# Side-chain swaps in a minibinder for RE1-silencing transcription factor

The site on RE1-silencing transcription factor from Cacopsylla melanoneura posed a mixed chemical problem. Its loops carried aromatic and aliphatic side chains, which favor burial, beside charged ones, which need water or a polar partner. A helical 71-residue minibinder had to accommodate both. Nothing here was measured: all structures and outcomes came from computational prediction.

Target sequence: MSISESYECIHCQNFHSSNVDHLVEHGQTCLSVSRPDLFRYKFVCFACTYYTYLKSNMIRHIRSHFGDKPFKCQFCDYSSVENRSLKIHLRKKHSVTDE

Starting binder: GEEEIMRELFRIAKRILKENPNVPPEDYGNVAMAALIELFGLKMLAKMGEKRIESMAERLQRMIEEYMAQQ

Predicted starting complex, target first:
Amino acid sequence: MSISESYECIHCQNFHSSNVDHLVEHGQTCLSVSRPDLFRYKFVCFACTYYTYLKSNMIRHIRSHFGDKPFKCQFCDYSSVENRSLKIHLRKKHSVTDE
Amino acid sequence: GEEEIMRELFRIAKRILKENPNVPPEDYGNVAMAALIELFGLKMLAKMGEKRIESMAERLQRMIEEYMAQQ
């Protein structure tokens, strides 16, 4: 069984992580991102076109990608706003038994 | 001094916001950076050092946030 709750960089498609700090750091160095200048584009989001000079803004931005649906499946990329929906998904898609 | 610089940066930021009325709050940091680039230019910014740029950008973003909250 493979437990995967990671996000792929849409720009290079060669980077995956579930850690916000690692995703932010990748956004500073990804070679597949066009950076017209190194001030506005110091950090670029892995999942969209958002950019910022300030690391704190990028951390907050990336967390909004995760926080919109806080109940994350540990087996695939399914996410839900409700715990009940996640439990149903786990049962139907992954045969997980409840406690 | 620095207060005069921050005042000029804020004037530029307010103009950018008026010219771009649909800027979401998430992009206020980019408005701050746009103002810095307009006032100093990329060549001067490269000489100023990362910590000073971060300090001015963060301060300007907070000034923008406070201004927009009162609108």
């Amino acid at each position: 069984m493979s437990i995967s709750e990671s996000y792929e960089c849409i720009h290079c498609q060669n980077f995956h992580s579930s850690n916000v700090d690692h995703l932010v750091e990748h956004g500073q160095t990804c070679l597949s991102v066009s950076r017209p200048d190194l001030f506005r584009y110091k950090f670029v989001c892995f999942a969209c076109t958002y950019y910022t000079y300030l690391k704190s803004n990028m951390i907050r931005h990336i967390r909004s990608h995760f926080g919109d649906k806080p109940f994350k499946c540990q087996f695939c990329d399914y996410s839900s706003v409700e715990n009940r929906s996640l439990k149903i998904h786990l049962r139907k898609k992954h045969s997980v038994t409840d406690e | 001094g620095e207060e005069e610089i921050m005042r000029e940066l804020f004037r530029i930021a307010k103009r950018i916001l008026k010219e771009n009325p649909n800027v979401p709050p998430e992009d206020y940091g980019n408005v701050a950076m746009a103002a810095l680039i307009e006032l100093f230019g990329l060549k001067m910014l490269a000489k100023m050092g990362e910590k000073r740029i971060e300090s001015m950008a963060e301060r300007l973003q907070r000034m923008i946030e406070e201004y927009m909250a009162q609108q």

Every swap was made in the binder, and each step was built on and compared with the best design so far.

## Step 1: E26L and I53M

Binder Glu26 lay against target Tyr50, made a backbone hydrogen bond to it and also bonded to target His61. Binder Ile53 rested on the target's Phe39 and Tyr53. The variant ranked far lower and could not be placed reliably. Leucine cannot replace a carboxylate's hydrogen bonding, though flexible methionine may also have fitted poorly.

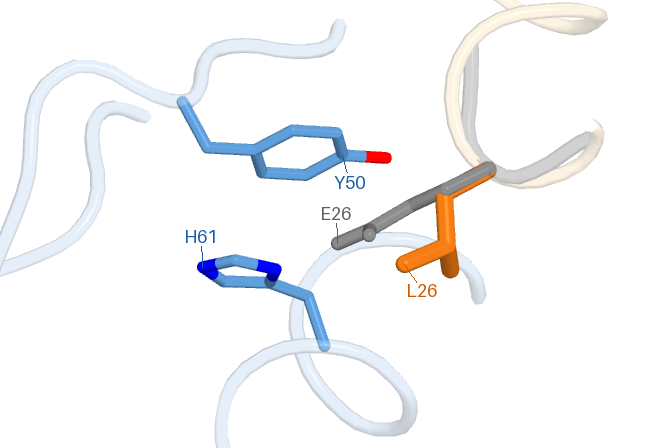
E26L overlaid on the earlier pose, with the old side chain gray, the new one orange, and target Tyr50 and His61 blue. In every panel, a dashed line is a polar contact in that particular model; the text counts only contacts that most of the models share.

## Step 2: L42Y and A69E

Leu42, on binder helix 3, touched target Asp37 and Phe39, while binder Ala69 had no lasting contact. The modelled interface improved, and both swaps were carried forward.

Tyr42 kept the leucine's contacts and added a hydrogen bond to target Asp37, although binder Glu54 lost its hold on target Lys42 and Tyr53. Tyrosine plausibly suited this spot by offering a ring to the phenylalanine and a hydroxyl to the acid. Glu69 formed no steady contact, making it the less likely contributor.

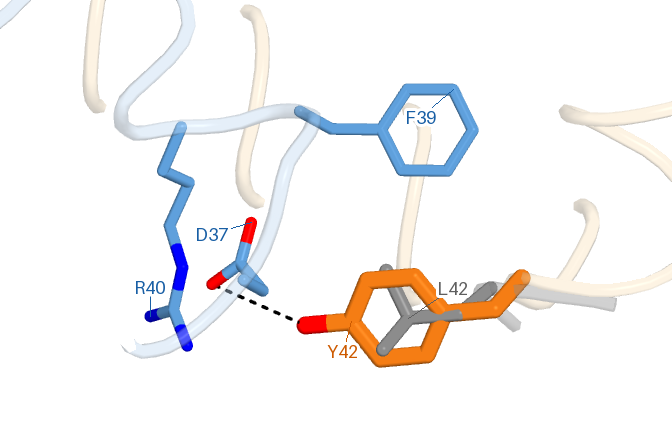
L42Y with target Asp37, Phe39 and Arg40.

## Step 3: I37Y and L45M

Binder Ile37 leaned on target Arg40, and binder Leu45 on target Phe39. This pair was predicted to bind far worse. No dependable pose emerged, so crowding by the larger tyrosine remained only a guess.

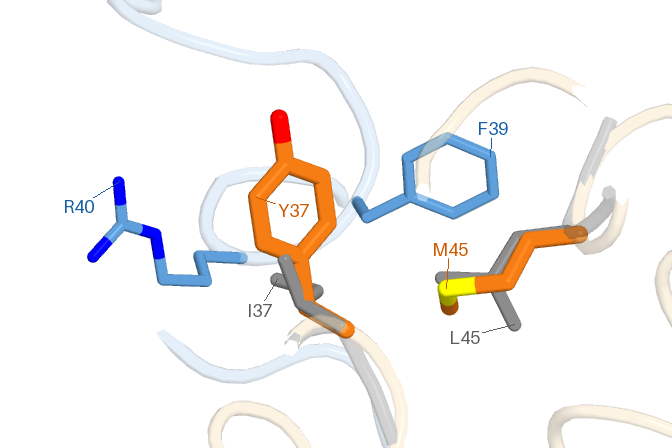
I37Y and L45M overlaid on the earlier pose, with target Phe39 and Arg40.

## Step 4: Y42V and L45R

The binder's Tyr42 engaged target Asp37 and Phe39, and its Leu45 shared that phenylalanine. A much weaker binder was expected from these swaps.

Val42 had no steady contact, while Arg45 still met target Phe39. Binder Glu26 and Met33 lost packing against target Tyr50 and Arg40, respectively. Binder Ile37 reached target Phe39 and binder Glu54 regained its earlier partners, but evidently this did not offset shortening one side chain and putting a charge beside an aromatic ring.

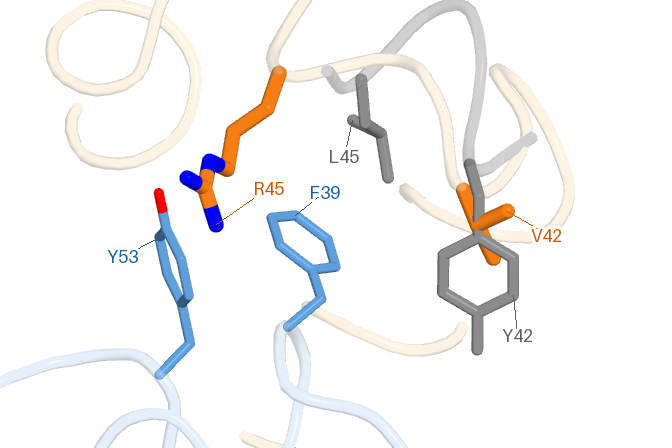
Y42V and L45R with target Phe39 and Tyr53.

## Step 5: E58Y and Q61R

On binder helix 4, Glu58 touched target Leu54 and Gln61 hydrogen-bonded to target Asn57. The ranking fell steeply, and the model found no trustworthy arrangement. Adding positive charge near a target helix bearing Arg60 may have been unfavorable.

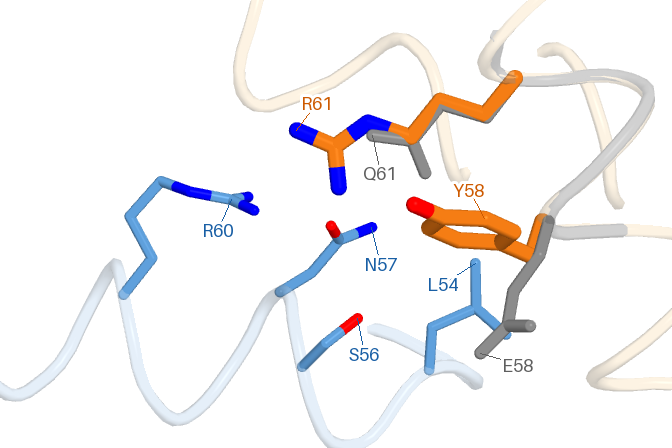
Q61R and E58Y overlaid on the earlier pose, with target Leu54, Ser56, Asn57 and Arg60.

## Step 6: E54M and E58P

Both binder glutamates lay against target Leu54. With them replaced, the modelled interface deteriorated. Met54 and Pro58 met target Tyr53 instead. Proline lacks the amide hydrogen that a helix needs, so it may have distorted helix 4.

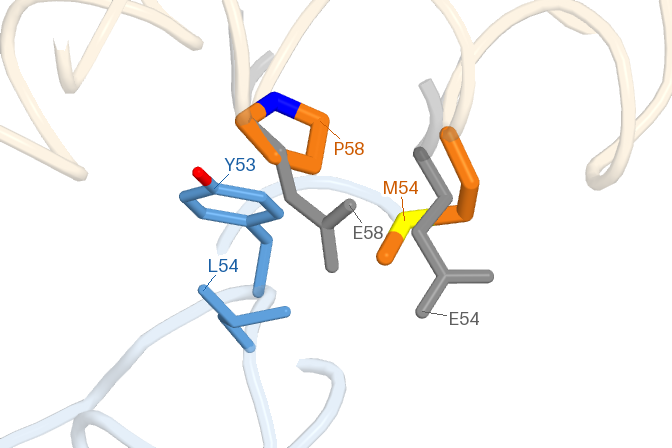
E54M and E58P with target Tyr53 and Leu54.

## Step 7: E50L and I53E

Binder Glu50 formed a salt bridge with target Lys42, and binder Ile53 covered target Phe39 and Tyr53. The design was predicted to bind much worse.

Leu50 only grazed the lysine, and Glu53 retained just the phenylalanine. Binder Glu54 took over the salt bridge, while binder Ala57 shifted from target Leu54 to Tyr53. The chemistry was probably backwards, with a hydrocarbon facing a charge and a charge facing a ring.

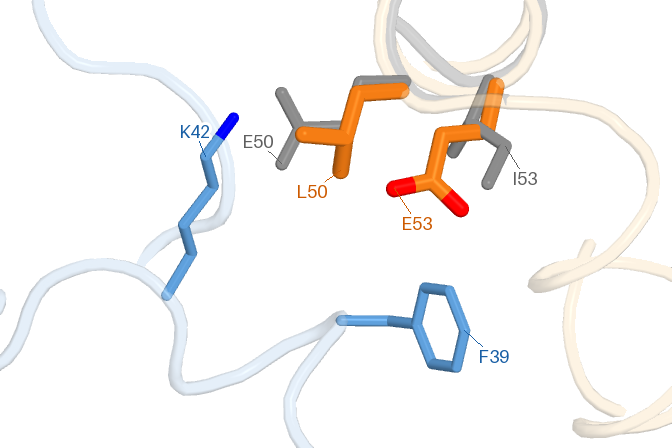
I53E and E50L with target Phe39 and Lys42.

## Step 8: N30Q and I37E

Asn30, on binder helix 2, rested on target Tyr51 and hydrogen-bonded to its backbone. Binder Ile37 touched target Arg40. The result ranked far lower, with its placement unresolved. Glutamine's extra carbon may have misaligned the amide, and offering the arginine an acid did not rescue the pair.

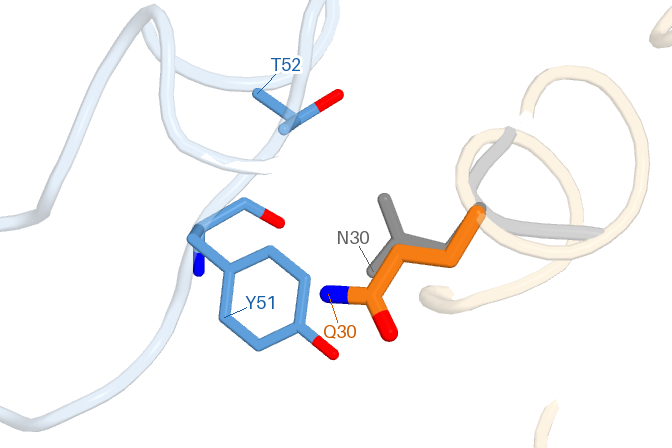
N30Q overlaid on the earlier pose, with target Tyr51 and Thr52.

## Step 9: I37P and I53E

These binder isoleucines contacted the target at Arg40 and at Phe39 and Tyr53, respectively. Predicted binding dropped sharply, and no reliable complex formed in the model. A proline within helix 2 and a carboxylate against aromatic rings were both plausible causes.

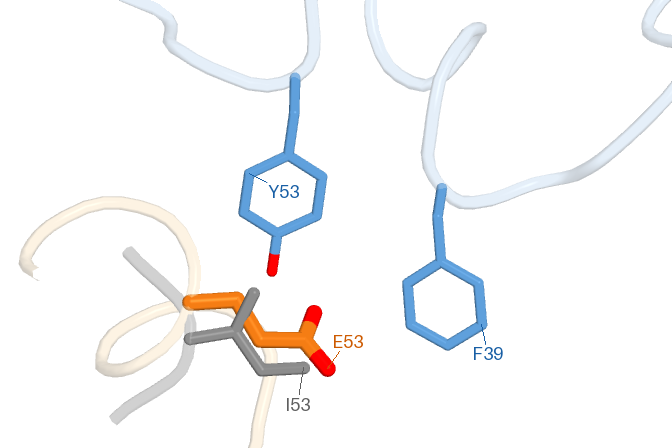
I53E overlaid on the earlier pose, with target Phe39 and Tyr53.

## Step 10: E26Q and G29A

Binder Glu26 had its packing and backbone bond with target Tyr50, while binder Gly29 just brushed target Asn57. The variant was expected to be a far weaker binder, and its pose was uncertain. The lost charge could have mattered, or there may have been no room for alanine's methyl group.

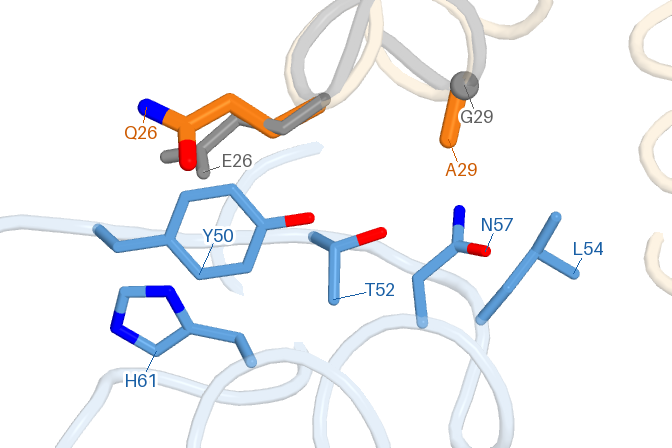
E26Q and G29A overlaid on the earlier pose, with target Tyr50, Thr52, Leu54, Asn57 and His61.

## Step 11: I53A and E54I

Binder Ile53 sat against target Phe39 and Tyr53, and binder Glu54 against target Leu54. This combination ranked much lower and yielded no credible pose. Alanine probably left the rings poorly covered, though the neighboring swap could have contributed.

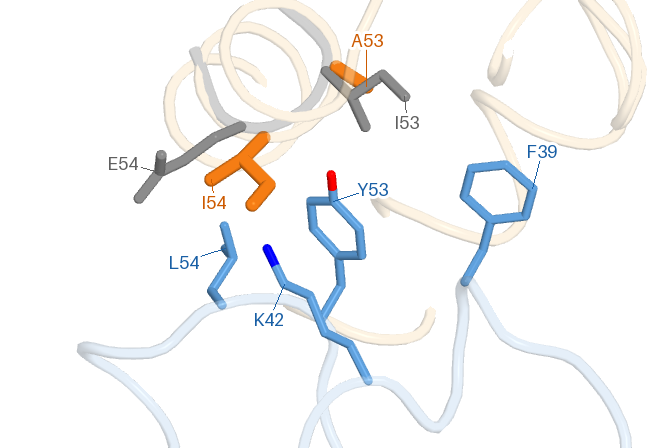
E54I and I53A overlaid on the earlier pose, with target Phe39, Lys42, Tyr53 and Leu54.

## Step 12: A34D and A57L

Ala34, on binder helix 2, had no persistent contact, and Ala57, on helix 4, touched target Leu54. The variant was predicted to bind better and became the best design so far, with both swaps retained.

Asp34 formed a salt bridge with target Arg40, and Leu57 reached target Tyr53 as well as Leu54. Binder Tyr42 gained a hydrogen bond to that arginine, and binder Glu54 recovered target Lys42 and Tyr53. Fuller hydrophobic packing, charge pairing or both could explain the gain.

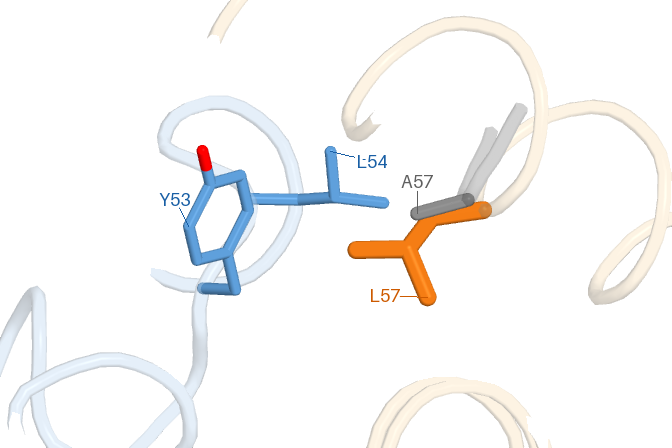
A57L with target Tyr53 and Leu54.

## Step 13: M33L and D34A

Binder Met33 spanned target Phe39, Arg40 and Tyr53, and binder Asp34 paired with the arginine. The design ranked lower.

Leu33 no longer reached target Tyr53, Ala34 scarcely met Arg40, and binder Tyr42 lost its bond to that arginine. Methionine's longer, unbranched chain may have fitted better, but the salt bridge vanished at the same time.

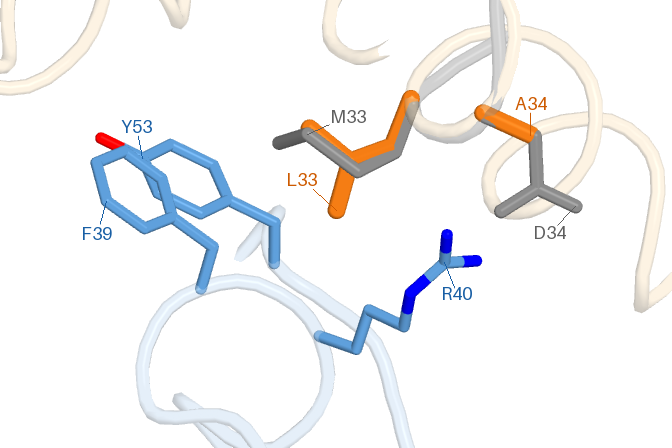
M33L and D34A with target Phe39, Arg40 and Tyr53.

## Step 14: E54Y and E58R

Binder Glu54 paired with target Lys42 and touched Tyr53 and Leu54, the last shared with binder Glu58. A weaker binder was expected. Tyr54 kept only the leucine contact, and Arg58 hardly reached it. Trading acids for a ring and a base probably suited this positively charged surface poorly.

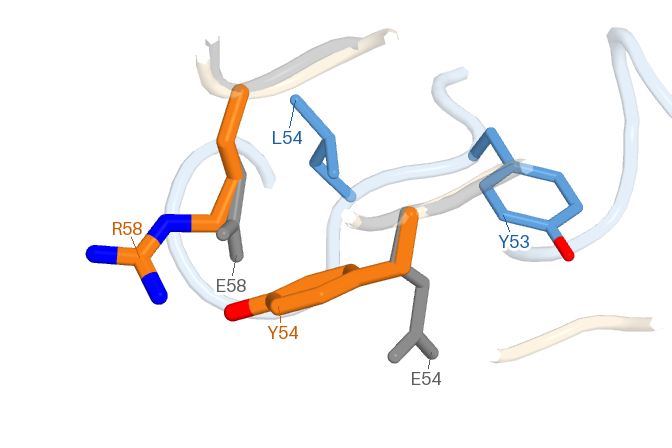
E54Y and E58R with target Tyr53 and Leu54.

## Step 15: N30D and L57F

Binder Asn30 held the backbone of target Tyr51, and binder Leu57 lay on target Tyr53 and Leu54. The modelled interface deteriorated greatly.

Asp30 stayed against Tyr51 and gained a salt bridge to target Arg40, but lost the backbone bond. Phe57 kept the leucine's partners, while binder Glu26 lost its bond to target His61. Aspartate lacks asparagine's side-chain hydrogen donor, which may have mattered, as may phenylalanine's bulk.

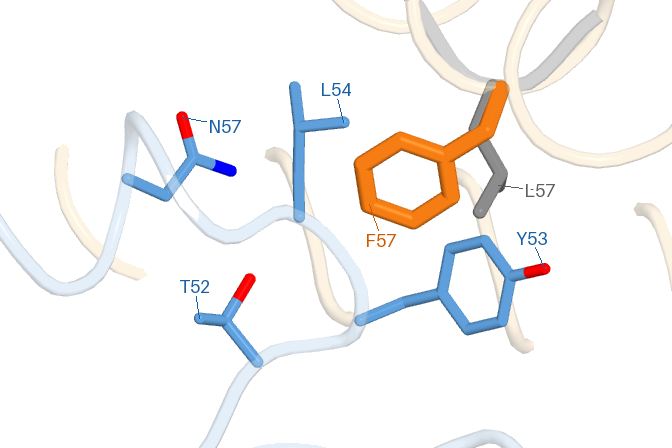
L57F with target Thr52, Tyr53, Leu54 and Asn57.

## Step 16: N30M and I53F

The binder's Asn30 bonded to target Tyr51, and its Ile53 contacted target Phe39 and Tyr53. These swaps were predicted to bind far worse.

Met30 touched target Tyr50 and Tyr51 without the hydrogen bond, and Phe53 kept the isoleucine's partners. Binder Met33 lost target Arg40, and binder Glu54 lost its salt bridge. The larger side chains may have nudged the surfaces out of register.

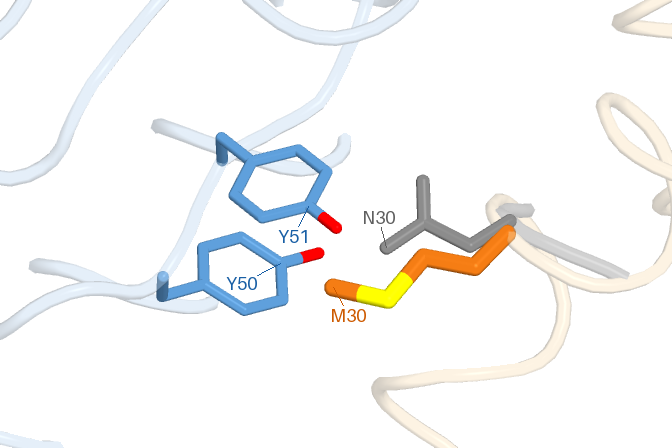
N30M with target Tyr50 and Tyr51.

## Step 17: N30F and E50P

Binder Asn30 supplied the bond to target Tyr51, and binder Glu50 a salt bridge to target Lys42. The variant ranked far below the best design so far.

Phe30 lay against target Tyr50 and Tyr51, apparently displacing binder Glu26, which lost its hold on Tyr50 and His61. Pro50 only skimmed target Lys42 and Tyr53. Polar contacts were lost at both sites, and either loss could have been costly.

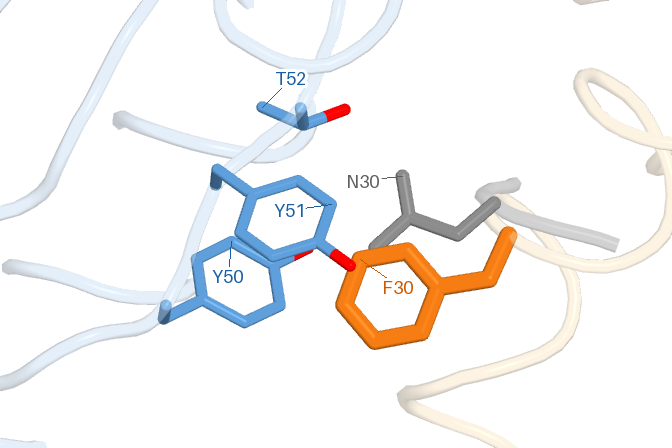
N30F with target Tyr50, Tyr51 and Thr52.

## Step 18: D34A and E38R

Binder Asp34 paired with target Arg40, whereas binder Glu38 had no regular partner. Predicted binding was essentially unchanged, and the swaps were not kept.

Neither new residue made steady contact, and binder Tyr42 again lost its bond to the arginine. Unless Arg38 compensated indirectly, the salt bridge was dispensable. That pointed to A57L as the likelier source of the gain in step 12, and M33L of the loss in step 13.

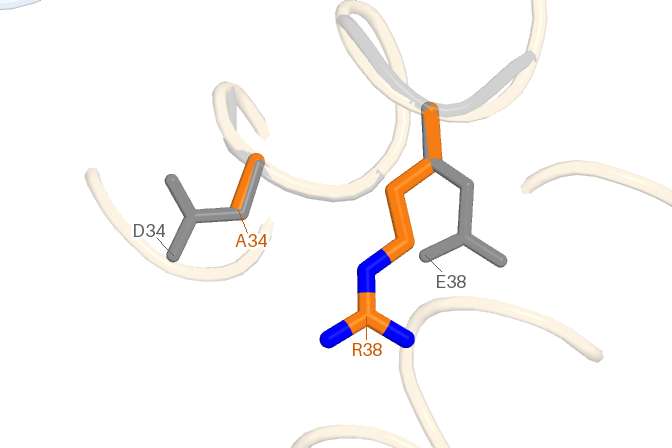
D34A and E38R, with no target residue close enough to be drawn.

## Step 19: N30S and E58R

Binder Asn30 engaged the backbone of target Tyr51, and binder Glu58 touched target Leu54. The pair ranked lower. Ser30 made only glancing contact with the tyrosine, while Arg58 still met the leucine. Serine was probably too short for the backbone bond, though the charge reversal could also have hurt.

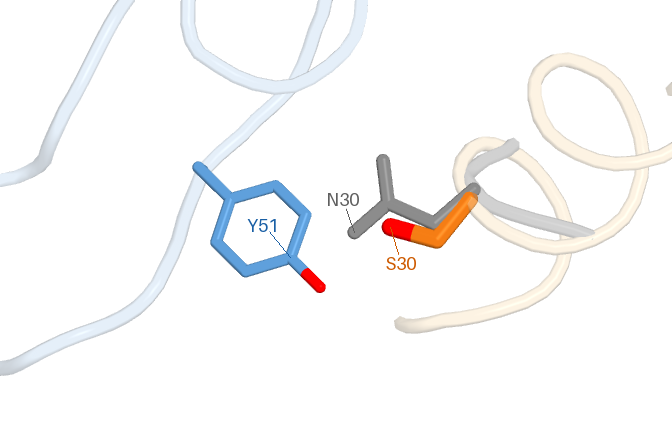
N30S with target Tyr51.

## The resulting design

The best design overall came from step 12 and carried A34D, L42Y, A57L and A69E. It ranked far above the start, with a confidently predicted interface.

Final binder: GEEEIMRELFRIAKRILKENPNVPPEDYGNVAMDALIELFGYKMLAKMGEKRIESMLERLQRMIEEYMEQQ

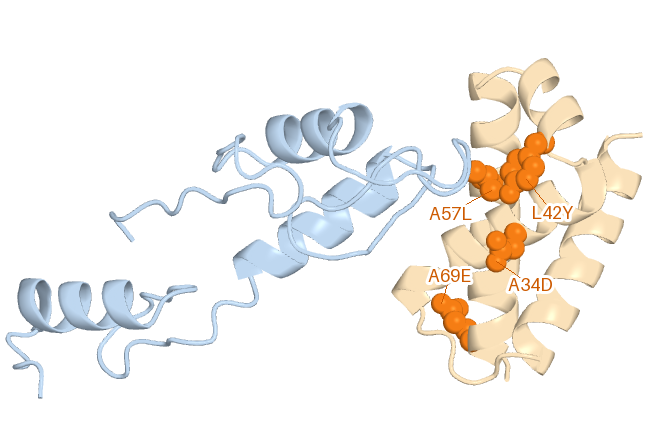
The whole final complex, with the target pale blue, the binder pale orange and side chains that differ from the start as orange spheres.

## What this target wants

Because swaps came in pairs, preferences at single positions remained inferences. The predictions favored hydrophobic cover over target Phe39, Tyr53 and Leu54, supplied by binder Met33, Leu45, Ile53 and Leu57, with binder Ile37 against target Arg40. At binder position 42 they favored tyrosine, whose ring and hydroxyl served target Phe39 and Asp37 together.

Around that core, they favored closely matched polar groups: binder Asn30 for the backbone of target Tyr51, Glu26 for target Tyr50 and His61, Glu50 and Glu54 for target Lys42, and Gln61 for target Asn57. Binder Asp34 appeared optional.

The predictions disfavored variants that replaced binder Asn30 or Ile53, put charge against the aromatic patch, added arginine at binder positions 58 or 61, or introduced proline into the contacting helices. Larger rings and new salt bridges did not ensure a higher rank when existing hydrogen bonds were lost.